Side-chain swaps at the interface of a minibinder and SCO1/2

The target is protein SCO1/2 from Paracoccaceae, or possibly one domain of it. The site addressed here spans helices and adjoining loops, where charged side chains lie beside aromatic and proline surfaces.

Target sequence: MGIDLGHGDYVLAGTDGQPFTEDTLRGAPTAVFFGFAHCPEVCPTTLSDIDRWQAELADAGEDPLRTYFVTVDPERDTVEMMADYVGWVPDVVGVSGSRDEIDKAIRAFRVYASKVPLEGGDYTMDHSAFVLLFDDRGNFFEPIRYQEELESAMAKIRQVTAM

Starting minibinder, 87 residues: SAVENLVRRARRFINYVKRKLRKGNYSEIEGWIKVTAEFIRRTEKQLSKTKDEEERKMAINALKKLFELMKILLEVLRELRRRERRQ

Co-folded model of the target and the binder:
């Protein structure tokens, strides 16, 4: 069941100049988060948590965790905007694409995302706040929950890396 | 070192937030306040552990910059809330 998470025919564009596809999940342990650049609180705090995880790994002399931040709002979040958004956290690749390809990825990863209208014709997004961990074979391992304690998150990261 | 690594990461964050503030972008200000508070706590923890004088100076300087950023963010948030009440 979890082995097929992230499986699908989506083709997205990474801020590293590489495509993001189901094949991207293989070759190294990988973290994937779905969010957007107009999120007032959940996304900047999650990006900061990711930065903290990378810092813990670096301080211990371990390799950084390969990490993708995929937008659920590609109409506003171009690849260029995603590069700016994630750029203060090293080792994070922003990911965007067409609406259709993002929708394929949302289905493949089984995350939730929908537009929530605001007054004046603007909108925000409601979305899953998990960071999804995959082992080096591309198999889903576990989610890291929003605001999960650092020790618990690091234990999951180190466990998936050891697999 | 752990202090040097933390200070470098905090500087990247501070520079990013200052750039957004200069452009008038406040959309994530609540998240930035939380992240700034976390960097302050992490830096204070490192300062309490390190005895190296150079590392202590780096941590103190980083704390000064983080407190300055926090003051700015709280002032901007307060003004944004005042504008909402007047509408």
């Amino acid at each position: 069941m979890g082995i097929d998470l992230g499986h699908g025919d989506y083709v997205l564009a990474g801020t590293d100049g590489q495509p993001f596809t189901e094949d991207t999940l293989r070759g190294a342990p990988t973290a994937v988060f779905f969010g957007f650049a107009h999120c007032p609180e959940v996304c900047p705090t999650t990006l900061s948590d990711i930065d903290r995880w990378q810092a813990e790994l670096a301080d211990a002399g371990e390799d950084p965790l390969r990490t993708y931040f995929v937008t659920v709002d590609p109409e506003r979040d171009t690849v260029e905007m995603m590069a700016d958004y994630v750029g203060w956290v090293p080792d994070v690749v922003g990911v965007s694409g067409s609406r259709d390809e993002i929708d394929k990825a949302i289905r493949a990863f089984r995350v939730y995302a929908s537009k929530v209208p605001l007054e004046g014709g603007d909108y925000t997004m409601d979305h899953s706040a998990f960071v999804l961990l995959f082992d080096d074979r591309g198999n889903f391992f576990e989610p890291i929950r929003y605001q999960e304690e650092l020790e618990s998150a690091m234990a999951k990261i180190r466990q998936v890396t050891a697999m | 070192s752990a202090v040097e690594n933390l200070v470098r990461r905090a500087r990247r964050f501070i520079n990013y937030v200052k750039r957004k503030l200069r452009k008038g972008n406040y959309s994530e200000i609540e998240g930035w306040i939380k992240v700034t508070a976390e960097f302050i706590r992490r830096t204070e923890k490192q300062l309490s552990k390190t005895k190296d004088e150079e590392e202590r100076k780096m941590a103190i300087n980083a704390l000064k910059k983080l407190f300055e950023l926090m003051k700015i963010l709280l002032e901007v948030l307060r003004e944004l809330r005042r504008r909402e009440r007047r509408q």

Every structure here is a prediction, and every binding outcome is inferred from those structures without measurement.

At the start, binder helix 1 runs past target D51, D59, D84 and W88, the following loop meets target C39 and Y85, and helix 2 crosses target E41, T45 and R52. Each round alters the parent sequence, meaning the best design so far. Residues belong to the binder unless identified as the target's.

The first round swaps F39M in helix 2, and the predicted verdict is destabilizing for binding. Phenylalanine rests against target W88, whereas methionine only grazes it. A flexible chain probably covers the tryptophan less well than a flat ring does.

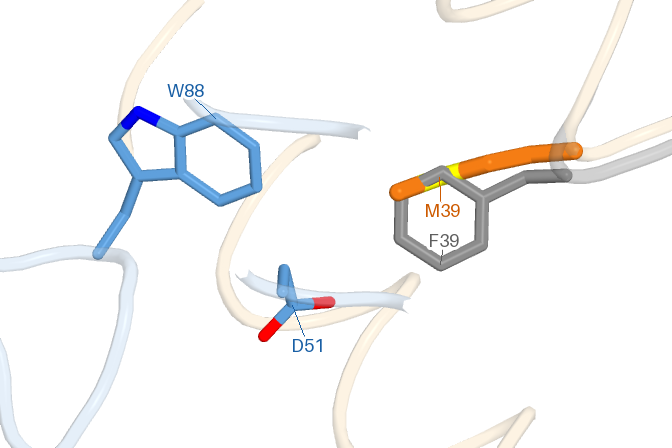
F39M beside target D51 and W88, with the old side chain gray, the new one orange and target residues blue. Each close-up shows one of several predicted models, with close polar atoms joined by dashes; a bond that most other predictions lack is treated as absent in the text.

Relative to the parent sequence, A2P/S27E makes the predicted interaction stronger. In helix 1, P2 settles against target D59, which alanine hardly reaches. In the loop, E27 lies against target H38, where serine only brushes target P40, and neighboring E28 gains a hydrogen bond to the backbone of target C39. Neither swap can be credited alone, and both are carried forward.

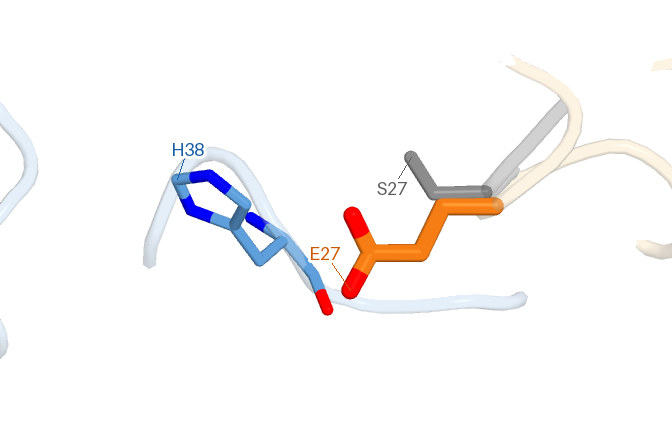
S27E with target H38.

Put simply, R42S is predicted to make the binder hold the target less tightly. R42 in helix 2 leans on target R52 despite their shared positive charge, while serine has no lasting contact. P2 also leaves target D59, and R9 loses both target Q54 and its hydrogen bond to the backbone of target D51. The long side chain may help seat the whole binder.

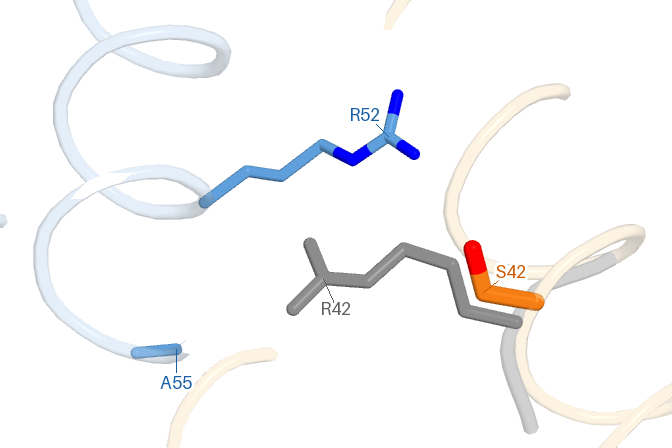
R42S with target R52 and A55.

In this binder, R42D reduces predicted binding. Aspartate turns the like-charge pairing with target R52 into a salt bridge, but the same P2 and R9 contacts disappear, and E38 comes close to the similarly negative target D49. The local attraction seems not to repay these costs.

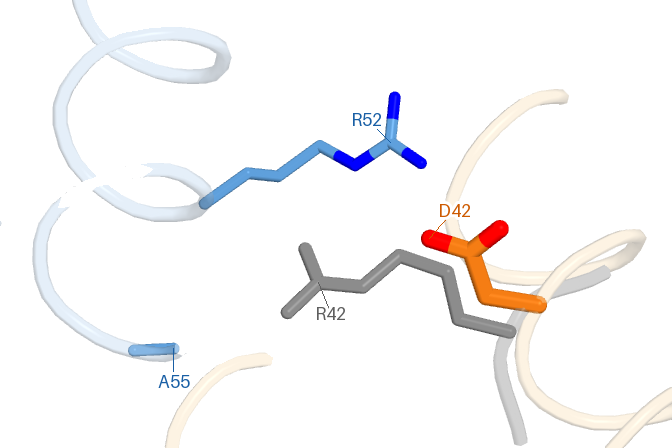
R42D with target R52 and A55.

What R9E does to predicted binding is reduce it sharply. R9 in helix 1 forms a salt bridge and a backbone hydrogen bond with target D51 and lies along target Q54 and A55. The variant cannot be placed reliably on the target, so repulsion between glutamate and target D51 is only a plausible explanation.

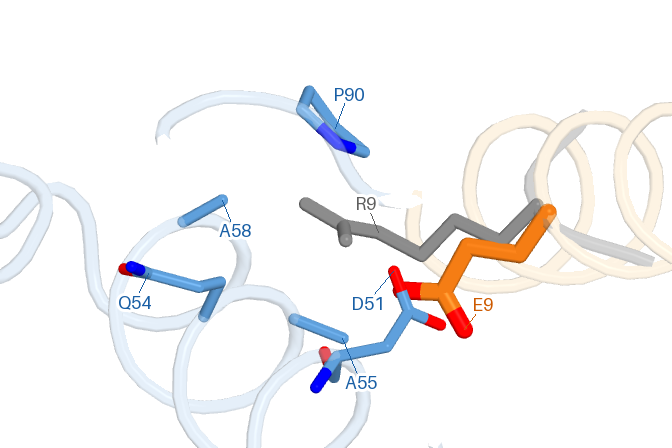
R9E laid onto the parent's pose, with target D51, Q54, A55, A58 and P90.

Carrying R42L, the modelled complex appears less stable than the parent's. Leucine still lies against target R52 and avoids the like charge, yet the same P2 and R9 contacts are lost again. Touching target R52 is apparently only part of what arginine provides.

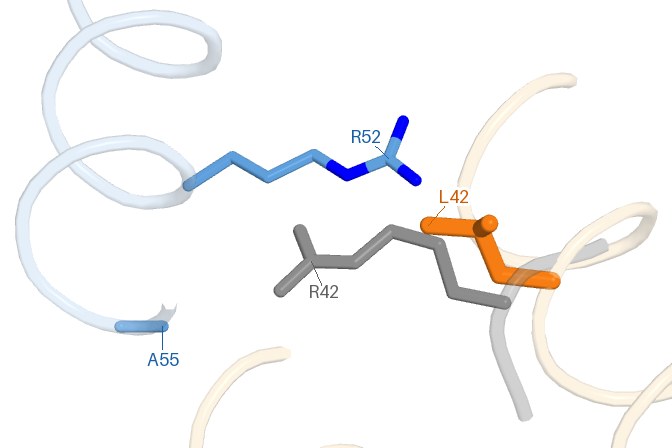
R42L with target R52 and A55.

For R9K, the computed verdict is destabilizing. Lysine keeps the salt bridge to target D51 and touches target P90, but gives up the backbone hydrogen bond and the contacts with target Q54 and A55. The links from N5 to target D59 and from K20 to target D84 also go. Charge alone seems insufficient without arginine's reach and branched hydrogen-bonding tip.

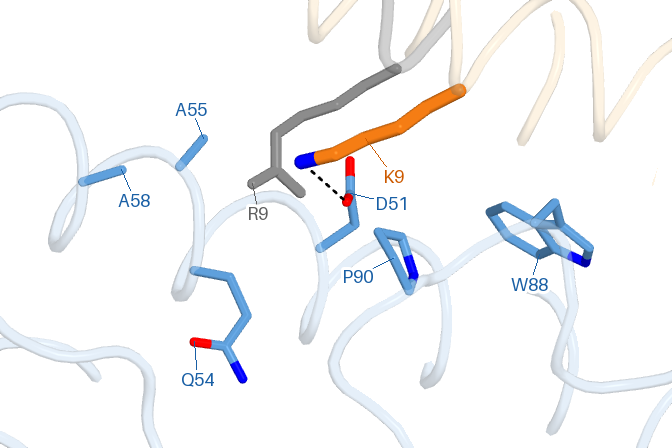
R9K with target D51, Q54, A55 and P90.

Against the parent sequence, R19H/R42D makes the predicted interaction much weaker. In helix 1, R19 forms a salt bridge with target D84, which the shorter histidine scarcely reaches. D42 again pairs with target R52 while P2 and R9 lose contacts. The drop exceeds that of R42D alone, suggesting that the R19 bridge contributes.

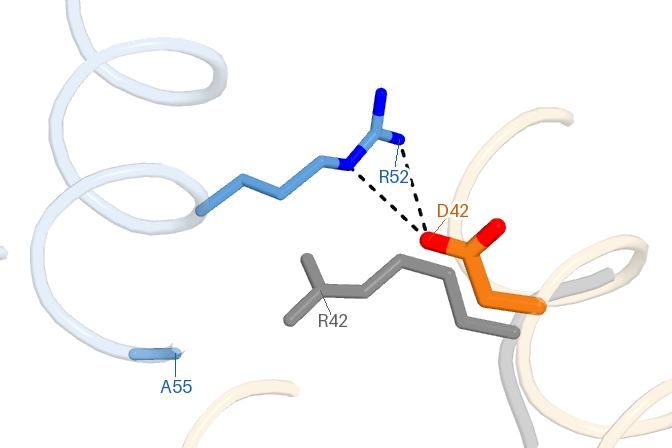
R42D, from the double swap, with target R52 and A55.

In plain terms, E28P is expected to loosen the binder's grip. From the loop, E28 hydrogen-bonds to target Y85 and the backbone of target C39, and nestles against target P40 and P44. Proline retains only the contact with target P44, and its lack of a polar side chain probably explains the loss.

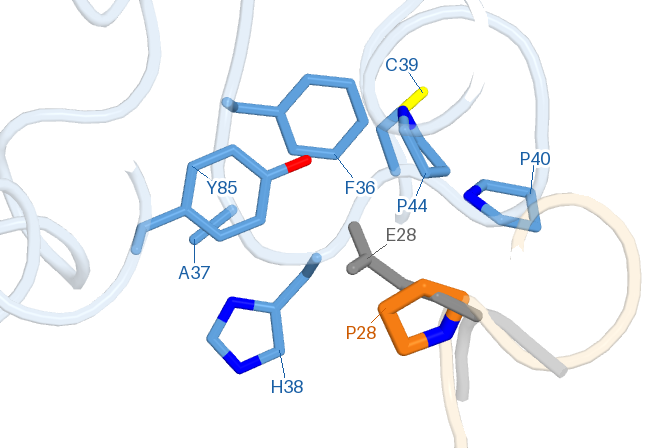
E28P with target C39, P40, P44 and Y85.

Here Q46K boosts predicted binding and joins the parent sequence. Neither glutamine nor lysine at this helix 2 position touches the target consistently, so the contacts do not explain the gain.

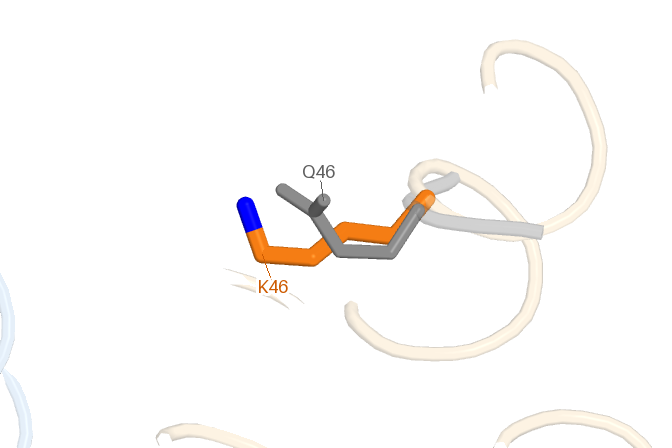
Q46K, with no target residue near enough to be drawn.

The effect of R12F on predicted binding is a large reduction. Both side chains sit against target W88 and P90 from helix 1, and the variant even adds a salt bridge between R42 and target D51. These contacts leave the penalty unexplained.

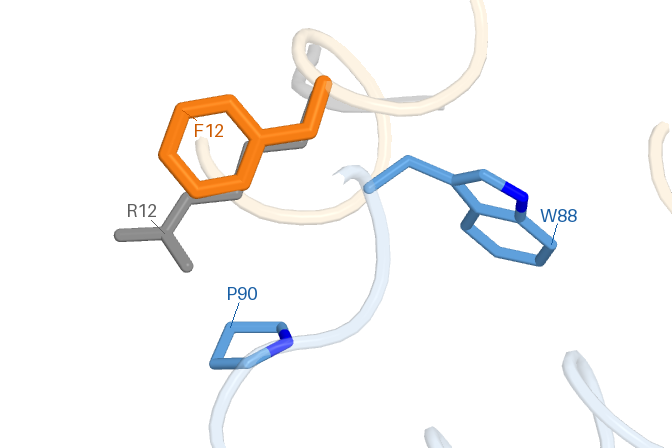
R12F with target W88 and P90.

With R12I, the modelled complex appears far less stable than the parent's. Isoleucine keeps target W88 but loses target P90, while N5 and R9 lose their hydrogen bonds to target D59 and the backbone of target D51. Together with R12F, this suggests that a hydrophobic side chain cannot stand in for the long, charged arginine.

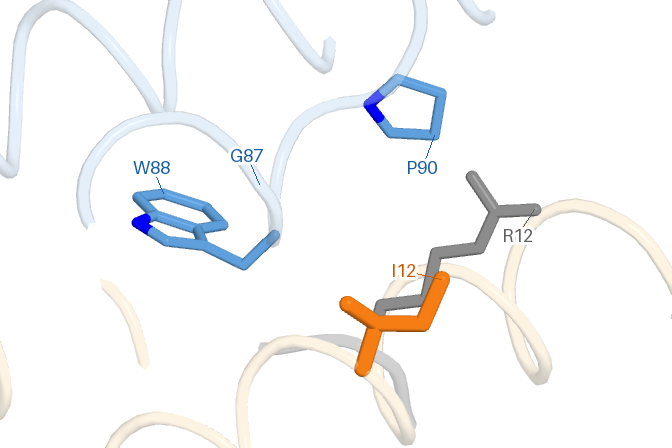
R12I with target G87, W88 and P90.

The next round introduces R9S/E38R, with a strongly destabilizing predicted verdict. S9 reduces arginine's network to a hydrogen bond with target D51. In helix 2, R38 trades glutamate's salt bridge to target R52 for one to target D49, adding hydrogen bonds to target S48 and the backbone of target T45. Earlier rounds make the loss of R9 a likely contributor, but the two swaps are not separated.

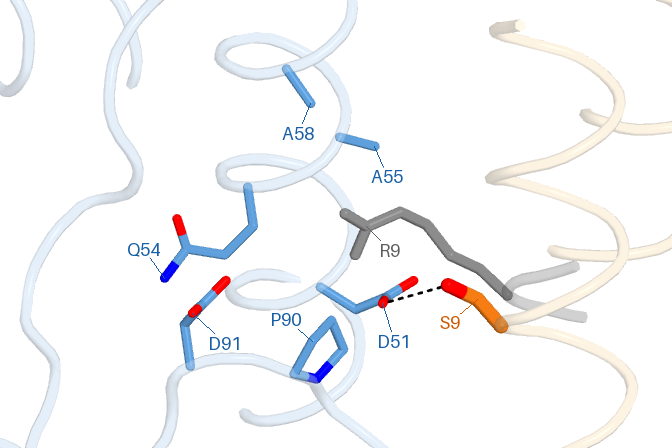
R9S with target D51, Q54, A55 and P90.

Compared with the parent sequence, E30S strengthens the predicted interaction and is carried forward. E30, early in helix 2, holds its negative charge near target E41, whereas serine only skims target P40 and E41. A small, neutral side chain plausibly removes the repulsion without disturbing the adjacent binder loop.

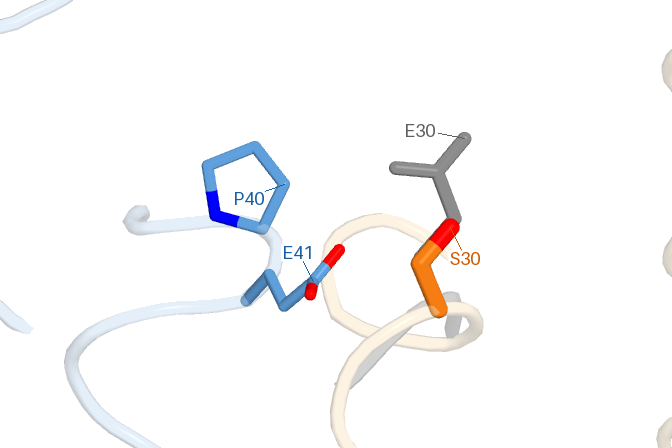
E30S with target P40 and E41.

Simply stated, K34P is predicted to make the binder stick less tightly. Lysine lies across target E41 and T45 and forms a salt bridge with the former, while proline makes only glancing contact with target T45. E28 also loses its hold on target C39 and P40, perhaps because proline distorts helix 2.

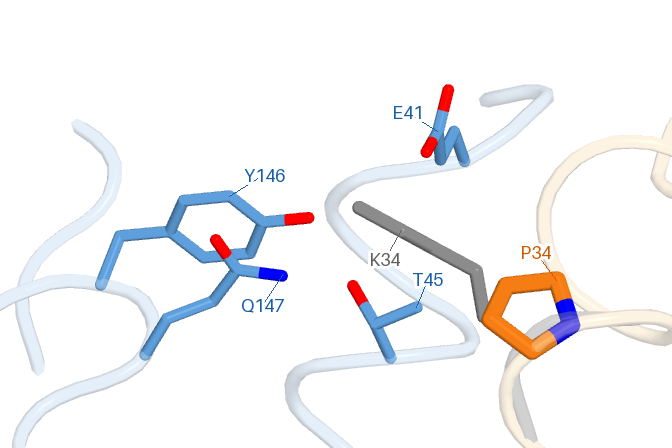
K34P with target E41, T45, Y146 and Q147.

In this binder, Y16H leaves predicted binding about the same, and the parent sequence keeps tyrosine. Both rings lie against target Y85 and W88 from helix 1, so histidine seems an adequate substitute, although E28 loses contact with target C39.

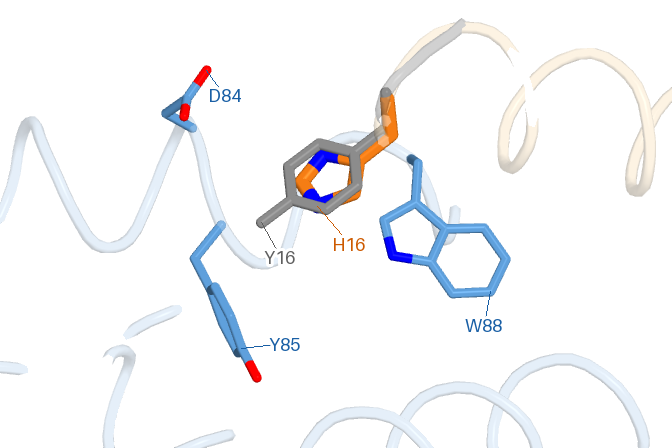
Y16H with target D84, Y85 and W88.

What S30R does to computed binding is lower it greatly. Arginine replaces serine's light touch with a salt bridge to target E41, and further bridges appear elsewhere. However, E27 shifts from target H38 to target P40, and E28 lets go of target C39. The bulky side chain may displace the loop at a cost that charge pairing cannot offset.

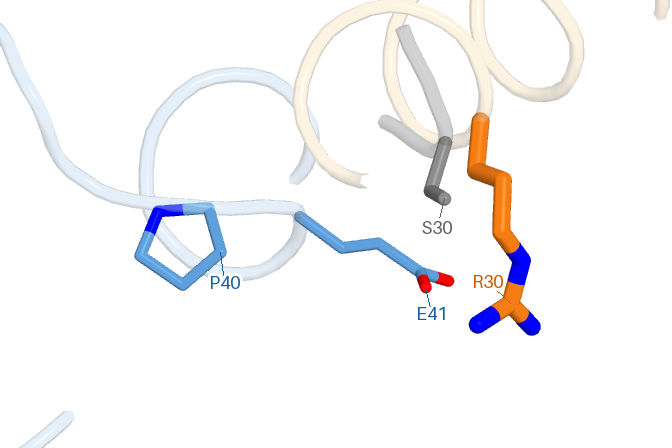
S30R with target P40 and E41.

Carrying F13L/Y16L, the predicted complex appears much less stable than the parent's. Both helix 1 leucines still meet target W88, but position 16 moves from target Y85 to target D84, and N5 and R9 lose hydrogen bonds. Flat rings may seat this helix better than branched chains, though neither swap is tested alone.

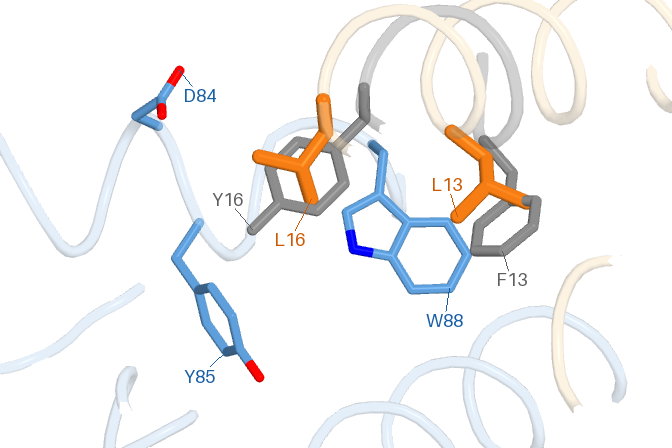
F13L and Y16L with target D84, Y85 and W88.

The best design overall carries A2P/S27E/E30S/Q46K. It is predicted to bind far better than the starting design, and its interface is modelled with confidence.

Final sequence: SPVENLVRRARRFINYVKRKLRKGNYEEISGWIKVTAEFIRRTEKKLSKTKDEEERKMAINALKKLFELMKILLEVLRELRRRERRQ

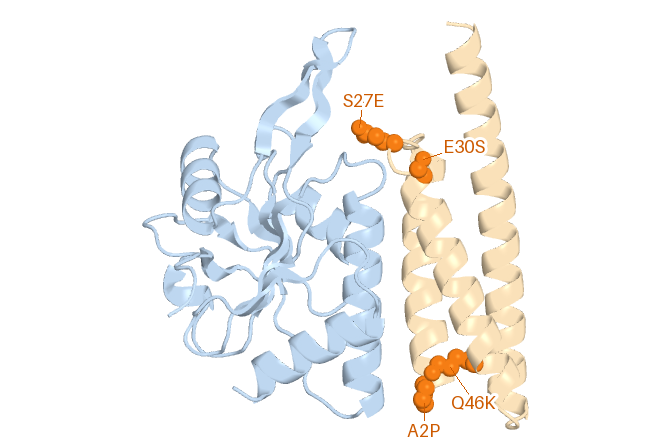
The whole final complex, with the target pale blue, the binder pale orange and side chains that differ from the start as orange spheres.

Along helix 1, the predictions favor arginine at position 9 against target D51, Q54 and A55, arginine at 12 over target W88 and P90, and a long basic side chain at 19 facing target D84. Around target W88 and Y85 they favor aromatic rings at 13, 16 and 39, with histidine tolerated at 16. In the loop they favor glutamate at 28, bonded to target C39 and Y85, and they favor E27 and P2 as a pair.

Along helix 2, the predictions favor a small, neutral residue at 30, lysine at 34 beside target E41, arginine at 42 despite the nearby target R52, and lysine at 46 for no evident structural reason. They argue against an acidic or shorter side chain at 9, hydrophobic replacements at 12, and proline at 28 or 34. They also argue against adding a salt bridge at 30 or 42 when it comes at the expense of the hydrogen bonds made by E28 or R9.